Changes to a nanobody against 3-oxoacyl-[acyl-carrier-protein] reductase

The target was a bacterial 3-oxoacyl-[acyl-carrier-protein] reductase: MFRLDGKVALVTGGTRGIGRSCSELLAQAGARVVMAYRGNAEAAQEAVAAIEAAGGQAEAVQLDVADGAAVDAVIKDVTKRLGGLDILVNNAGIARDQLLLRVKQDEIDQTFATNVAGAIYCAKAAIRPMMRAKAGRIINLSSVVGETGNPGQVVYSASKAALLGLTKTLAREYASRGITVNAVAPGYIDTDMTSSLSDEIKEGIVSSTPLGRVGRPEEVAAAVLFLASDEAGYVTGQTIRVNGGMYV
The starting binder was a nanobody, numbered straight along its chain: QVQLQESGGGLVQAGGSLRLSCAASGRTSSILEIGWFRQAPGTEREFVAAISWSDGDSYYADSVKGRFTISIDKAKNTVYLQMNSLKPEDTAVYYCAALARIFEYFRKLYWGQGTQVTVSS

The two are predicted to dock like this:
Amino acid sequence: MFRLDGKVALVTGGTRGIGRSCSELLAQAGARVVMAYRGNAEAAQEAVAAIEAAGGQAEAVQLDVADGAAVDAVIKDVTKRLGGLDILVNNAGIARDQLLLRVKQDEIDQTFATNVAGAIYCAKAAIRPMMRAKAGRIINLSSVVGETGNPGQVVYSASKAALLGLTKTLAREYASRGITVNAVAPGYIDTDMTSSLSDEIKEGIVSSTPLGRVGRPEEVAAAVLFLASDEAGYVTGQTIRVNGGMYV
Amino acid sequence: QVQLQESGGGLVQAGGSLRLSCAASGRTSSILEIGWFRQAPGTEREFVAAISWSDGDSYYADSVKGRFTISIDKAKNTVYLQMNSLKPEDTAVYYCAALARIFEYFRKLYWGQGTQVTVSS
């Protein structure tokens, strides 16, 4: 159940944080995982080694998703070498946040280029092999703040909200081709389990989160795995919120 | 994980000057931006000025442009608000606020306790 044997997956931002947990879990489920990373080759090599040590199949590729030509080239290469592309996880993203009155144009442009245009470029390129296969899974990593907002995060929140709209449109356009398109919207997720949180932050988490704790990256990855599976074939255009109940 | 302590408020006559200080402590490396808000009795809290922690770029509310100056002393983790040509309508509690990173993609506004500025006519 929830097996991905013989599937090829691309995870953008796939070598650290939530993206790495997605890569690890998809590989554990039997997928061959291509992890795109922007600049940290050491983290990329470590992530590949960890997946291989656990018996999975993975590789890493350098890719700035804001570069549409580079996205096209990488996905063509993956498709040719690996025989297709079945699963796309759009996880690459940045945050360049300031108070509204100090927001700068280049920060808006950079954030939208990566978080929004990058997701579109990857989906556009992935659709071709998926249509050929008459099957595919696109999962977009949004954020709880894309639905709730958060003071000081106008650009990031707007970019993550945009992913919900493109999820719905692509789901409607490509359902007839056997392709599902969904979003996962994480809440507070601790990608460093050794981090010390202040009592103030812990109290804020308890008061705003019915489960009373931060989530783990593998809890987000589990939602991604479900959406990537054959068992999710009737789920499209949806957003799975993985937030401990902080937003319903 | 960021604590803010304001000082320098007081009573001053119209046309006078005051300098407010905001000392930041705790995880000051997480601070992205720091600034000042104010609240007069019976009104909403309003933005005054803010400054980028890293590059010193600043922004001012229209009501204080040309009269107030915000600055940073990174060695002391302290932000200053020099208030010149004060008017009775500047009377308020002034709050220091810091926008800080708490997770990779989550931010929080931290607030100080406030310092009273009273401008007599």

Every structure and every outcome described here was computed; nothing was measured in a laboratory.

The first variant carried R107Y, in CDR3. The binder's Arg107 formed a salt bridge with the target's Asp97, packed against Asp97 and Gln153, and made hydrogen bonds through its own backbone to Asn150 and Gln153. Relative to the incumbent, which was still the starting design, predicted binding deteriorated. The model gave no dependable placement for Tyr107; its bulky ring may have fitted poorly here. The starting design stayed in place.

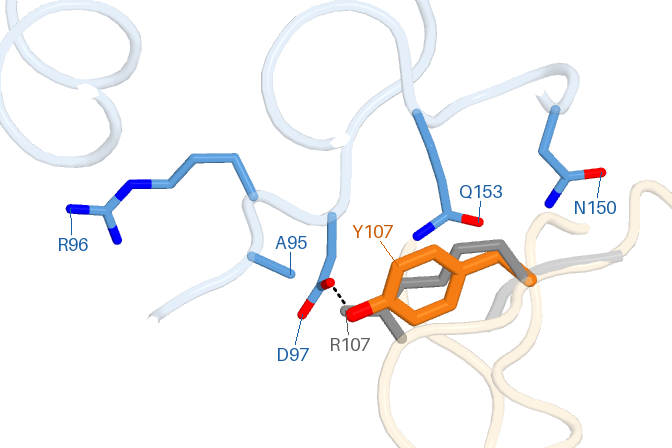
Close-up of R107Y beside the target's Asp97, Asn150 and Gln153, with the old side chain gray, the new one orange and target residues blue. Only one of the repeated predictions is pictured each time, with dashes for its possible hydrogen bonds; some don't hold up in repeat predictions, and the text doesn't count them.

The next variant was E104S/Y105M, also in CDR3. Glu104 held a salt bridge with the target's Arg16. Tyr105 packed on Gly93, Ile94 and Tyr156, its side chain hydrogen-bonded to the backbone of Gly93, and its backbone did the same with Gln153. The variant's predicted grip on the target loosened. The new contacts could not be placed reliably, but serine lacks the negative charge that paired with Arg16, and methionine lacks an aromatic ring. Neither substitution was kept.

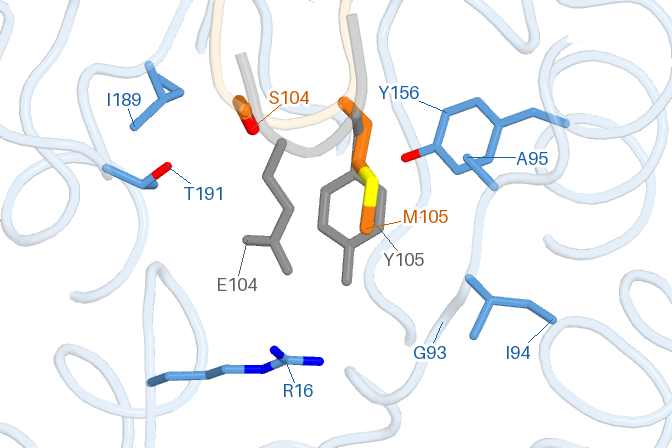
Close-up of E104S and Y105M, with the target's Arg16, Gly93, Ile94 and Tyr156.

A50Q/I51E/Y105L followed, two substitutions in CDR2 and one in CDR3. Ala50 packed on the target's Arg102, Ile51 made only slight contact with that same arginine, and Tyr105 had the role just described. Together, these changes in the binder were predicted to weaken binding to the target. No trustworthy pose showed where the new side chains went. Loss of the aromatic ring at position 105 was a plausible contributor, though the three changes could not be separated. The starting design remained the incumbent.

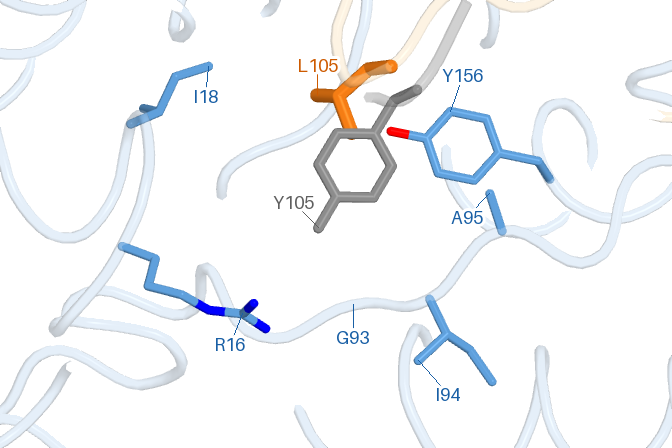
Close-up of Y105L, with the target's Gly93, Ile94, Ala95 and Tyr156.

I51Q/L109Y paired a CDR2 change with one near the end of CDR3. Ile51 lay at the edge of the target's Arg102, while the binder's Leu109 packed on the target's Leu99. Relative to the incumbent, the pair weakened the modelled association with the target. The new contacts were unresolved. Both substitutions replaced a hydrophobic side chain with a more polar one, which may have suited these spots less well. Neither was carried forward.

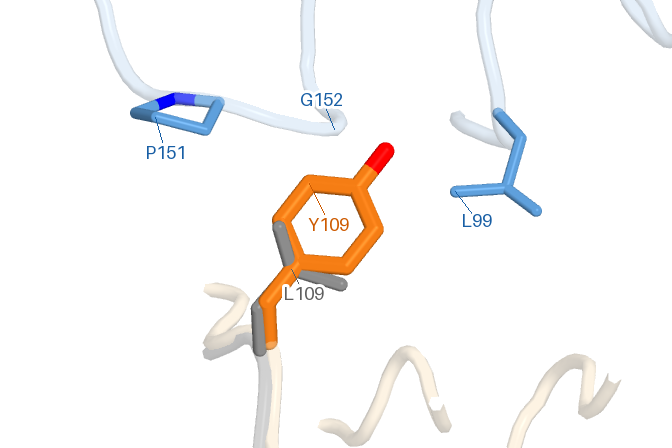
Close-up of L109Y, with the target's Leu99, Pro151 and Gly152.

D57Y was tested alone. Asp57, in CDR2, formed salt bridges with the target's Arg102 and Lys104, and its backbone hydrogen-bonded to Arg102. With tyrosine there, predicted binding deteriorated relative to the incumbent. Tyr57 had no well-defined position in the model. The likely reason was charge: aspartate's negative charge matched two positive target residues, and tyrosine has none to offer. Asp57 was retained.

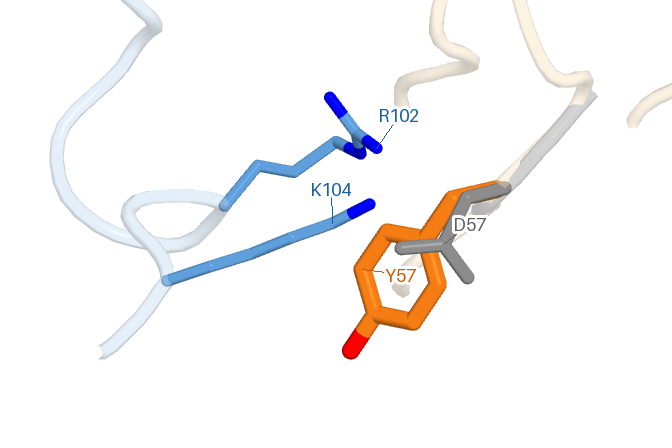
Close-up of D57Y, laid onto the earlier design's pose, with the target's Arg102 and Lys104.

S58E/L99A/Y110S spanned CDR2 and CDR3. Ser58 only grazed the target's Arg102, the binder's Leu99 packed on Gln98 and Gly152, and Tyr110 packed on Glu200. The predicted grip of this variant on the target loosened. Its replacement contacts were too uncertain to read. Alanine and serine are smaller than the residues they replaced, so lost packing may have contributed, but the trio gave no way to assign blame. The incumbent was unchanged.

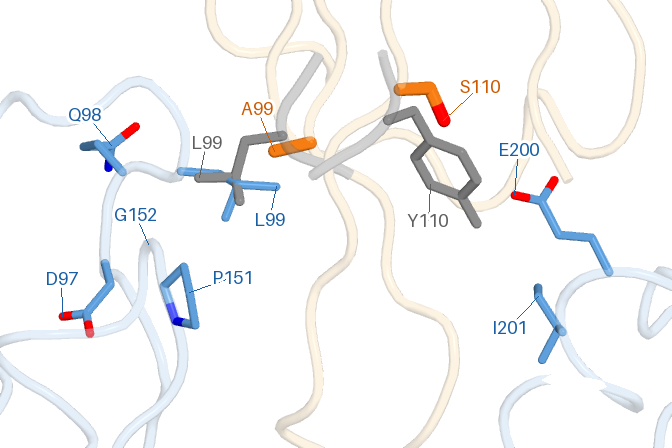
Close-up of L99A and Y110S, with the target's Gln98, Gly152 and Glu200.

E33D/A50Y/R107A touched all three CDRs. Glu33, in CDR1, packed on the target's Gln98, Leu99 and Arg102, formed a salt bridge with Arg102, and used its side chain to hydrogen-bond to the backbone of Leu99. Ala50 packed on Arg102, and Arg107 had its salt bridge to Asp97 and its backbone bonds. This combination in the binder was predicted to strengthen binding to the target. Asp33 kept only the salt bridge, Tyr50 reached both Leu99 and Arg102, and Ala107 still packed on Asp97 and Gln153. Elsewhere, Phe103 added packing on Ile201 and Ile205, and Glu104 added a hydrogen bond to Thr191. Ala107 also kept its hydrogen bonds to Asn150 and Gln153, probably because they came from the backbone rather than the side chain. The credit belonged to the trio, and all three substitutions were carried forward.

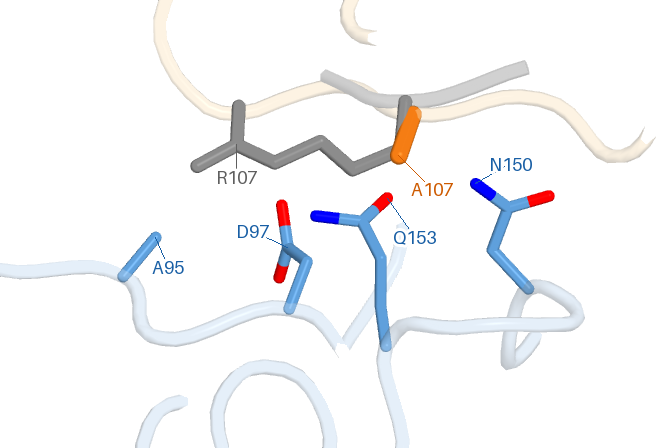
Close-up of R107A, with the target's Asp97, Asn150 and Gln153.

R27K/D33T changed CDR1 in the new incumbent. Arg27 hydrogen-bonded to the target's Ser196, including its backbone, and Asp33 held the salt bridge with Arg102. Relative to the incumbent, the pair did not noticeably alter the predicted association with the target. Lys27 kept only a marginal contact with Ser196, while Thr33 exchanged the salt bridge for a hydrogen bond to Gln98. That new polar contact may have offset part of the loss. Arg27 and Asp33 stayed.

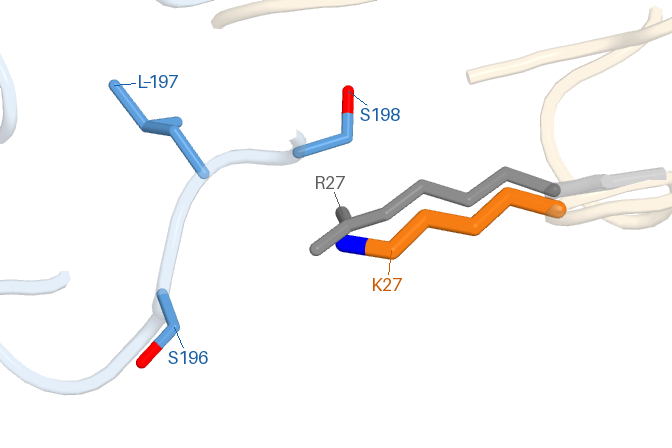
Close-up of R27K, with the target's Ser196, Leu197 and Ser198.

D33Y/R101K/Y105L came next. Asp33 paired with the target's Arg102, the binder's Arg101 formed a salt bridge with Asp97, and Tyr105 packed on Ile94, Ala95 and Tyr156 while keeping its hydrogen bonds to Gly93 and Gln153. Predicted binding deteriorated relative to the incumbent. No new contact could be read with confidence. The variant gave up a negative charge at 33 and an aromatic ring at 105, and either loss may have mattered. None of the three was adopted.

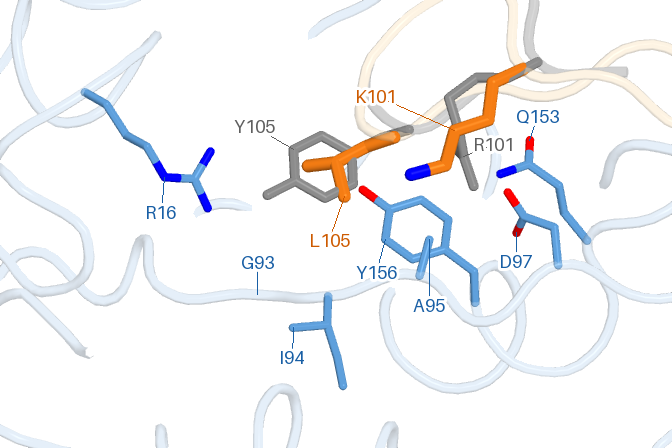
Close-up of R101K and Y105L, with the target's Gly93, Ile94, Asp97 and Tyr156.

L32P/Y59F/L99F again spread across the CDRs. Leu32 was at the fringe of the target's Asp97, Tyr59 packed on Leu101 and Arg102, and the binder's Leu99 packed on Asp97, Gln98 and Gly152. The variant's predicted grip loosened by a large margin. The model did not settle on new contacts. Phenylalanine is bulkier than leucine and may have been too large at position 99, but the other two changes could equally have contributed. The incumbent stood.

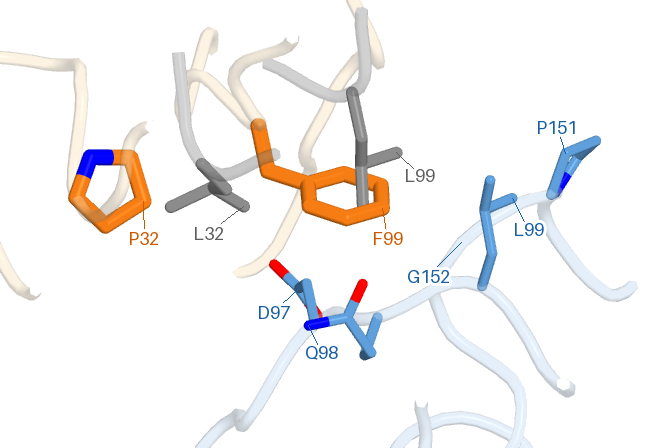
Close-up of L32P and L99F, with the target's Asp97, Gln98 and Gly152.

E104W was a single substitution in CDR3. Glu104 held its salt bridge with the target's Arg16 and its hydrogen bond to Thr191. Tryptophan at this position was predicted to weaken binding to the target greatly. Trp104 could not be placed with confidence. It is large and uncharged, so it could not replace the charge pairing with Arg16, the likeliest cause of the drop. Glu104 was kept.

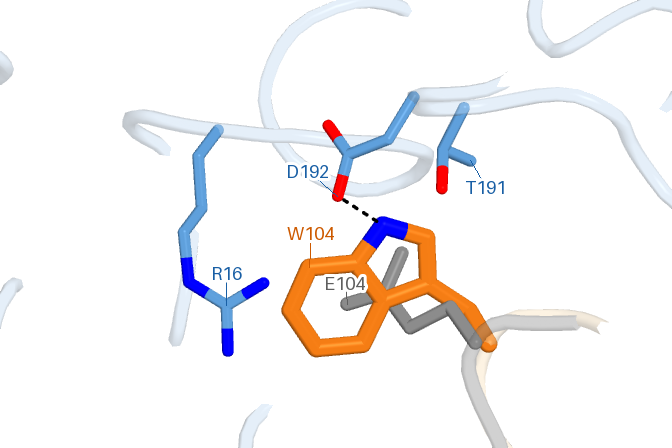
Close-up of E104W, with the target's Arg16 and Thr191.

L32F/F103T/Y105W combined one CDR1 change with two in CDR3. Leu32 made slight contact with the target's Asp97; Phe103 packed on Tyr188, Leu197, Ile201, Ile205 and Val214; Tyr105 kept its packing and hydrogen bonds. Relative to the incumbent, the predicted association was essentially unaltered. Phe32 now packed on Asp97, but Thr103 retained only Leu197. Trp105 still packed around Gly93, Ile94, Ala95 and Tyr156 and kept its backbone bond to Gln153, while losing the side-chain bond to Gly93. Arg27 traded its bond to the backbone of Ser196 for packing on Ile201. Gains and losses may have cancelled. The incumbent remained.

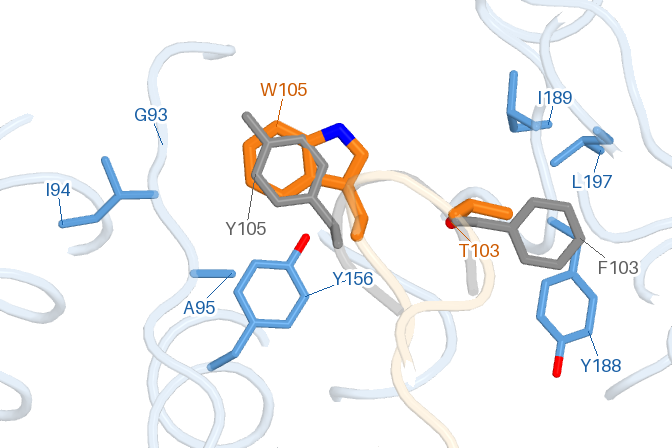
Close-up of F103T and Y105W, with the target's Gly93, Ile94, Tyr156, Tyr188 and Leu197.

D33L/E104N altered two acidic residues: Asp33, paired with the target's Arg102, and Glu104, paired with Arg16 and hydrogen-bonded to Thr191. Predicted binding deteriorated sharply relative to the incumbent. The new side chains had no clear resting place. Both substitutions removed a negative charge facing a positive target residue, a probable cause, though their shares were unknown. Both acids were retained.

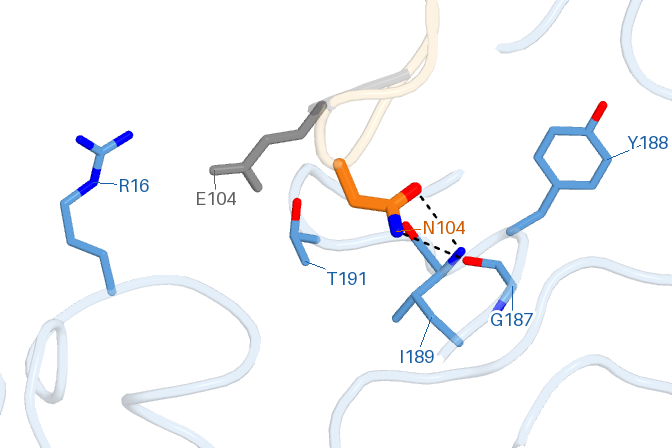
Close-up of E104N, with the target's Arg16 and Thr191.

R101K/F103I stayed within CDR3. Arg101 formed a salt bridge with the target's Asp97, and Phe103 had its broad hydrophobic packing from Tyr188 to Val214. The variant's predicted grip on the target tightened. Lys101 had no lasting contact with the target, and Ile103 packed on Tyr188, Ile189, Asp190 and Leu197. Gln1 gained packing on Glu200, while Arg27 lost its bond to the backbone of Ser196. The contacts did not clearly explain the gain, nor which substitution produced it. Both were carried forward.

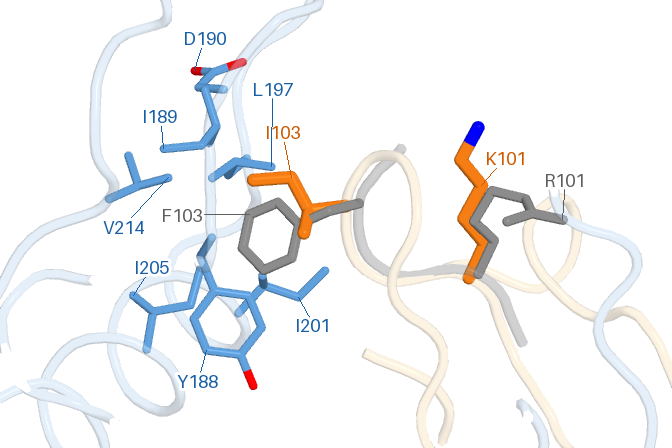
Close-up of R101K and F103I, with the target's Tyr188, Ile189, Asp190 and Leu197.

Y50A returned position 50 to its original residue, by itself. Tyr50 packed on the target's Leu99 and Arg102. In the binder, this CDR2 substitution was predicted to strengthen binding to the target by a large margin. Ala50 packed only on Arg102, and Phe37 and Tyr59 each lost a contact. Asp33, however, now packed on Leu99 and Arg102 and hydrogen-bonded to the backbone of Leu99, alongside its salt bridge. The smaller alanine probably left Asp33 more room. Y50A was carried forward.

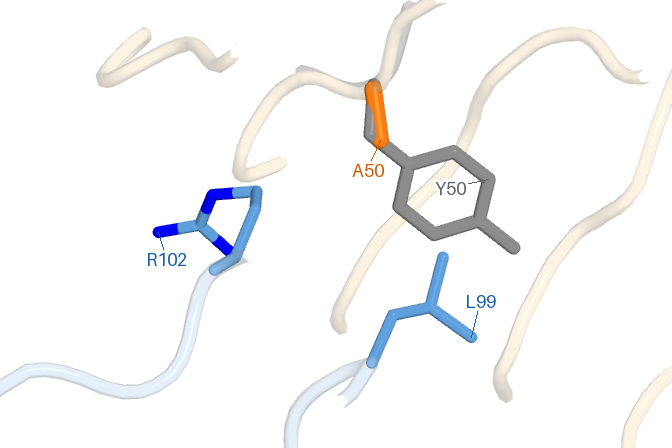
Close-up of Y50A, with the target's Leu99 and Arg102.

D33G/I102Q/I103L followed. Asp33 had the enriched contacts just described, the binder's Ile102 lightly touched Tyr188, Leu197 and Ile201, and Ile103 packed on Tyr188, Ile189, Asp190 and Leu197. Relative to the incumbent, the trio greatly weakened the modelled association with the target. Gly33 made no consistent contact, Gln102 kept only faint ones, and Leu103 shifted to Tyr188, Leu197 and Ile205. Losing the charge at position 33 was a plausible contributor, but the changes were not tested apart. None was kept.

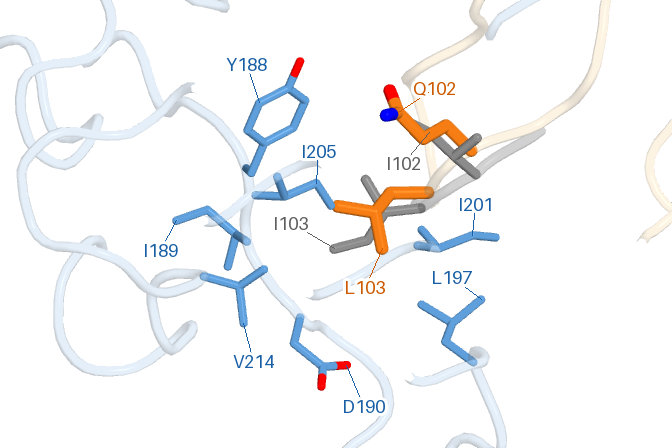
Close-up of I102Q and I103L, with the target's Tyr188, Leu197, Ile201 and Ile205.

The last variant was Y59F/I103Y. Tyr59 packed on the target's Leu101, and Ile103 had the packing described above. Predicted binding deteriorated relative to the incumbent. Yet Phe59 still packed on Leu101, Tyr103 spread over Tyr188, Ile189, Leu197, Ile201, Ile205 and Val214, and Tyr105 gained packing on Gly93. The contacts did not explain the drop; broader packing alone was evidently not enough. Neither substitution was adopted.

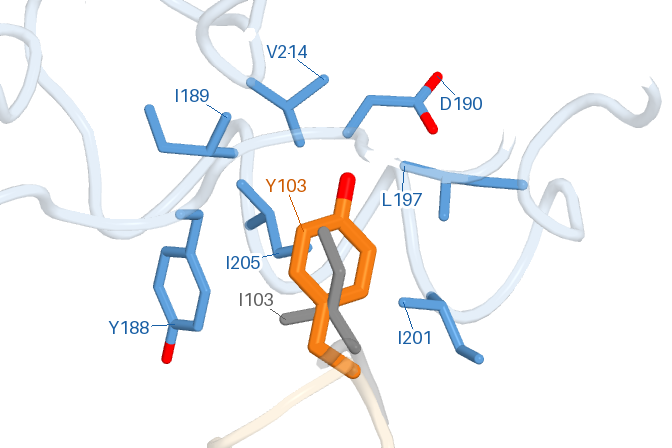
Close-up of I103Y, with the target's Tyr188, Ile189, Leu197, Ile201 and Val214.

The best design was therefore the one reached with Y50A. It differed from the start by E33D, R101K, F103I and R107A, and its predicted binding was far better: QVQLQESGGGLVQAGGSLRLSCAASGRTSSILDIGWFRQAPGTEREFVAAISWSDGDSYYADSVKGRFTISIDKAKNTVYLQMNSLKPEDTAVYYCAALAKIIEYFAKLYWGQGTQVTVSS

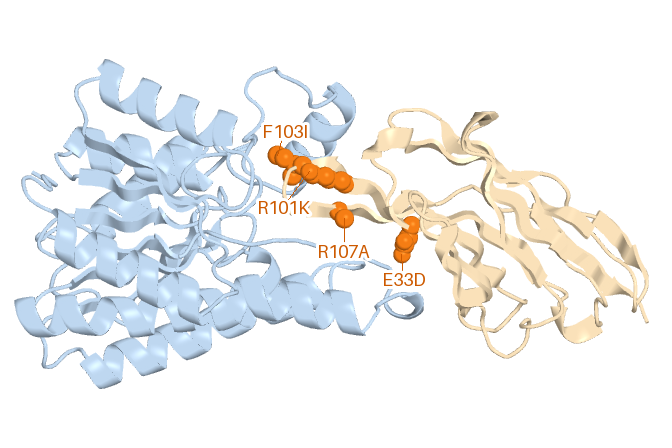
The whole final complex, with the target pale blue, the binder pale orange and the side chains that differ from the start shown as orange spheres.

The predictions favored a binder that met this target's positive patches with negative charge. Asp57 faced Arg102 and Lys104, and Glu104 faced Arg16; replacing either one alone was unfavorable. Asp33 suited Arg102 and the backbone of Leu99, especially beside a small Ala50, although threonine was tolerated in one pairing. Position 105 favored an aromatic side chain against Ile94, Ala95 and Tyr156: leucine and methionine appeared only in weaker variants, while tryptophan appeared in one that held level. Leucine at 99 looked suitable beside Gln98 and Gly152, with smaller and larger replacements both appearing in losing combinations. Isoleucine at 103 belonged to the best design, but its separate effect was never isolated. At 107, alanine sufficed for the backbone bonds to Asn150 and Gln153, whereas tyrosine was unfavorable. The predictions advised against removing the acids at 57 and 104, crowding Asp33 with a large residue at 50, or treating wider contact as proof of a better fit.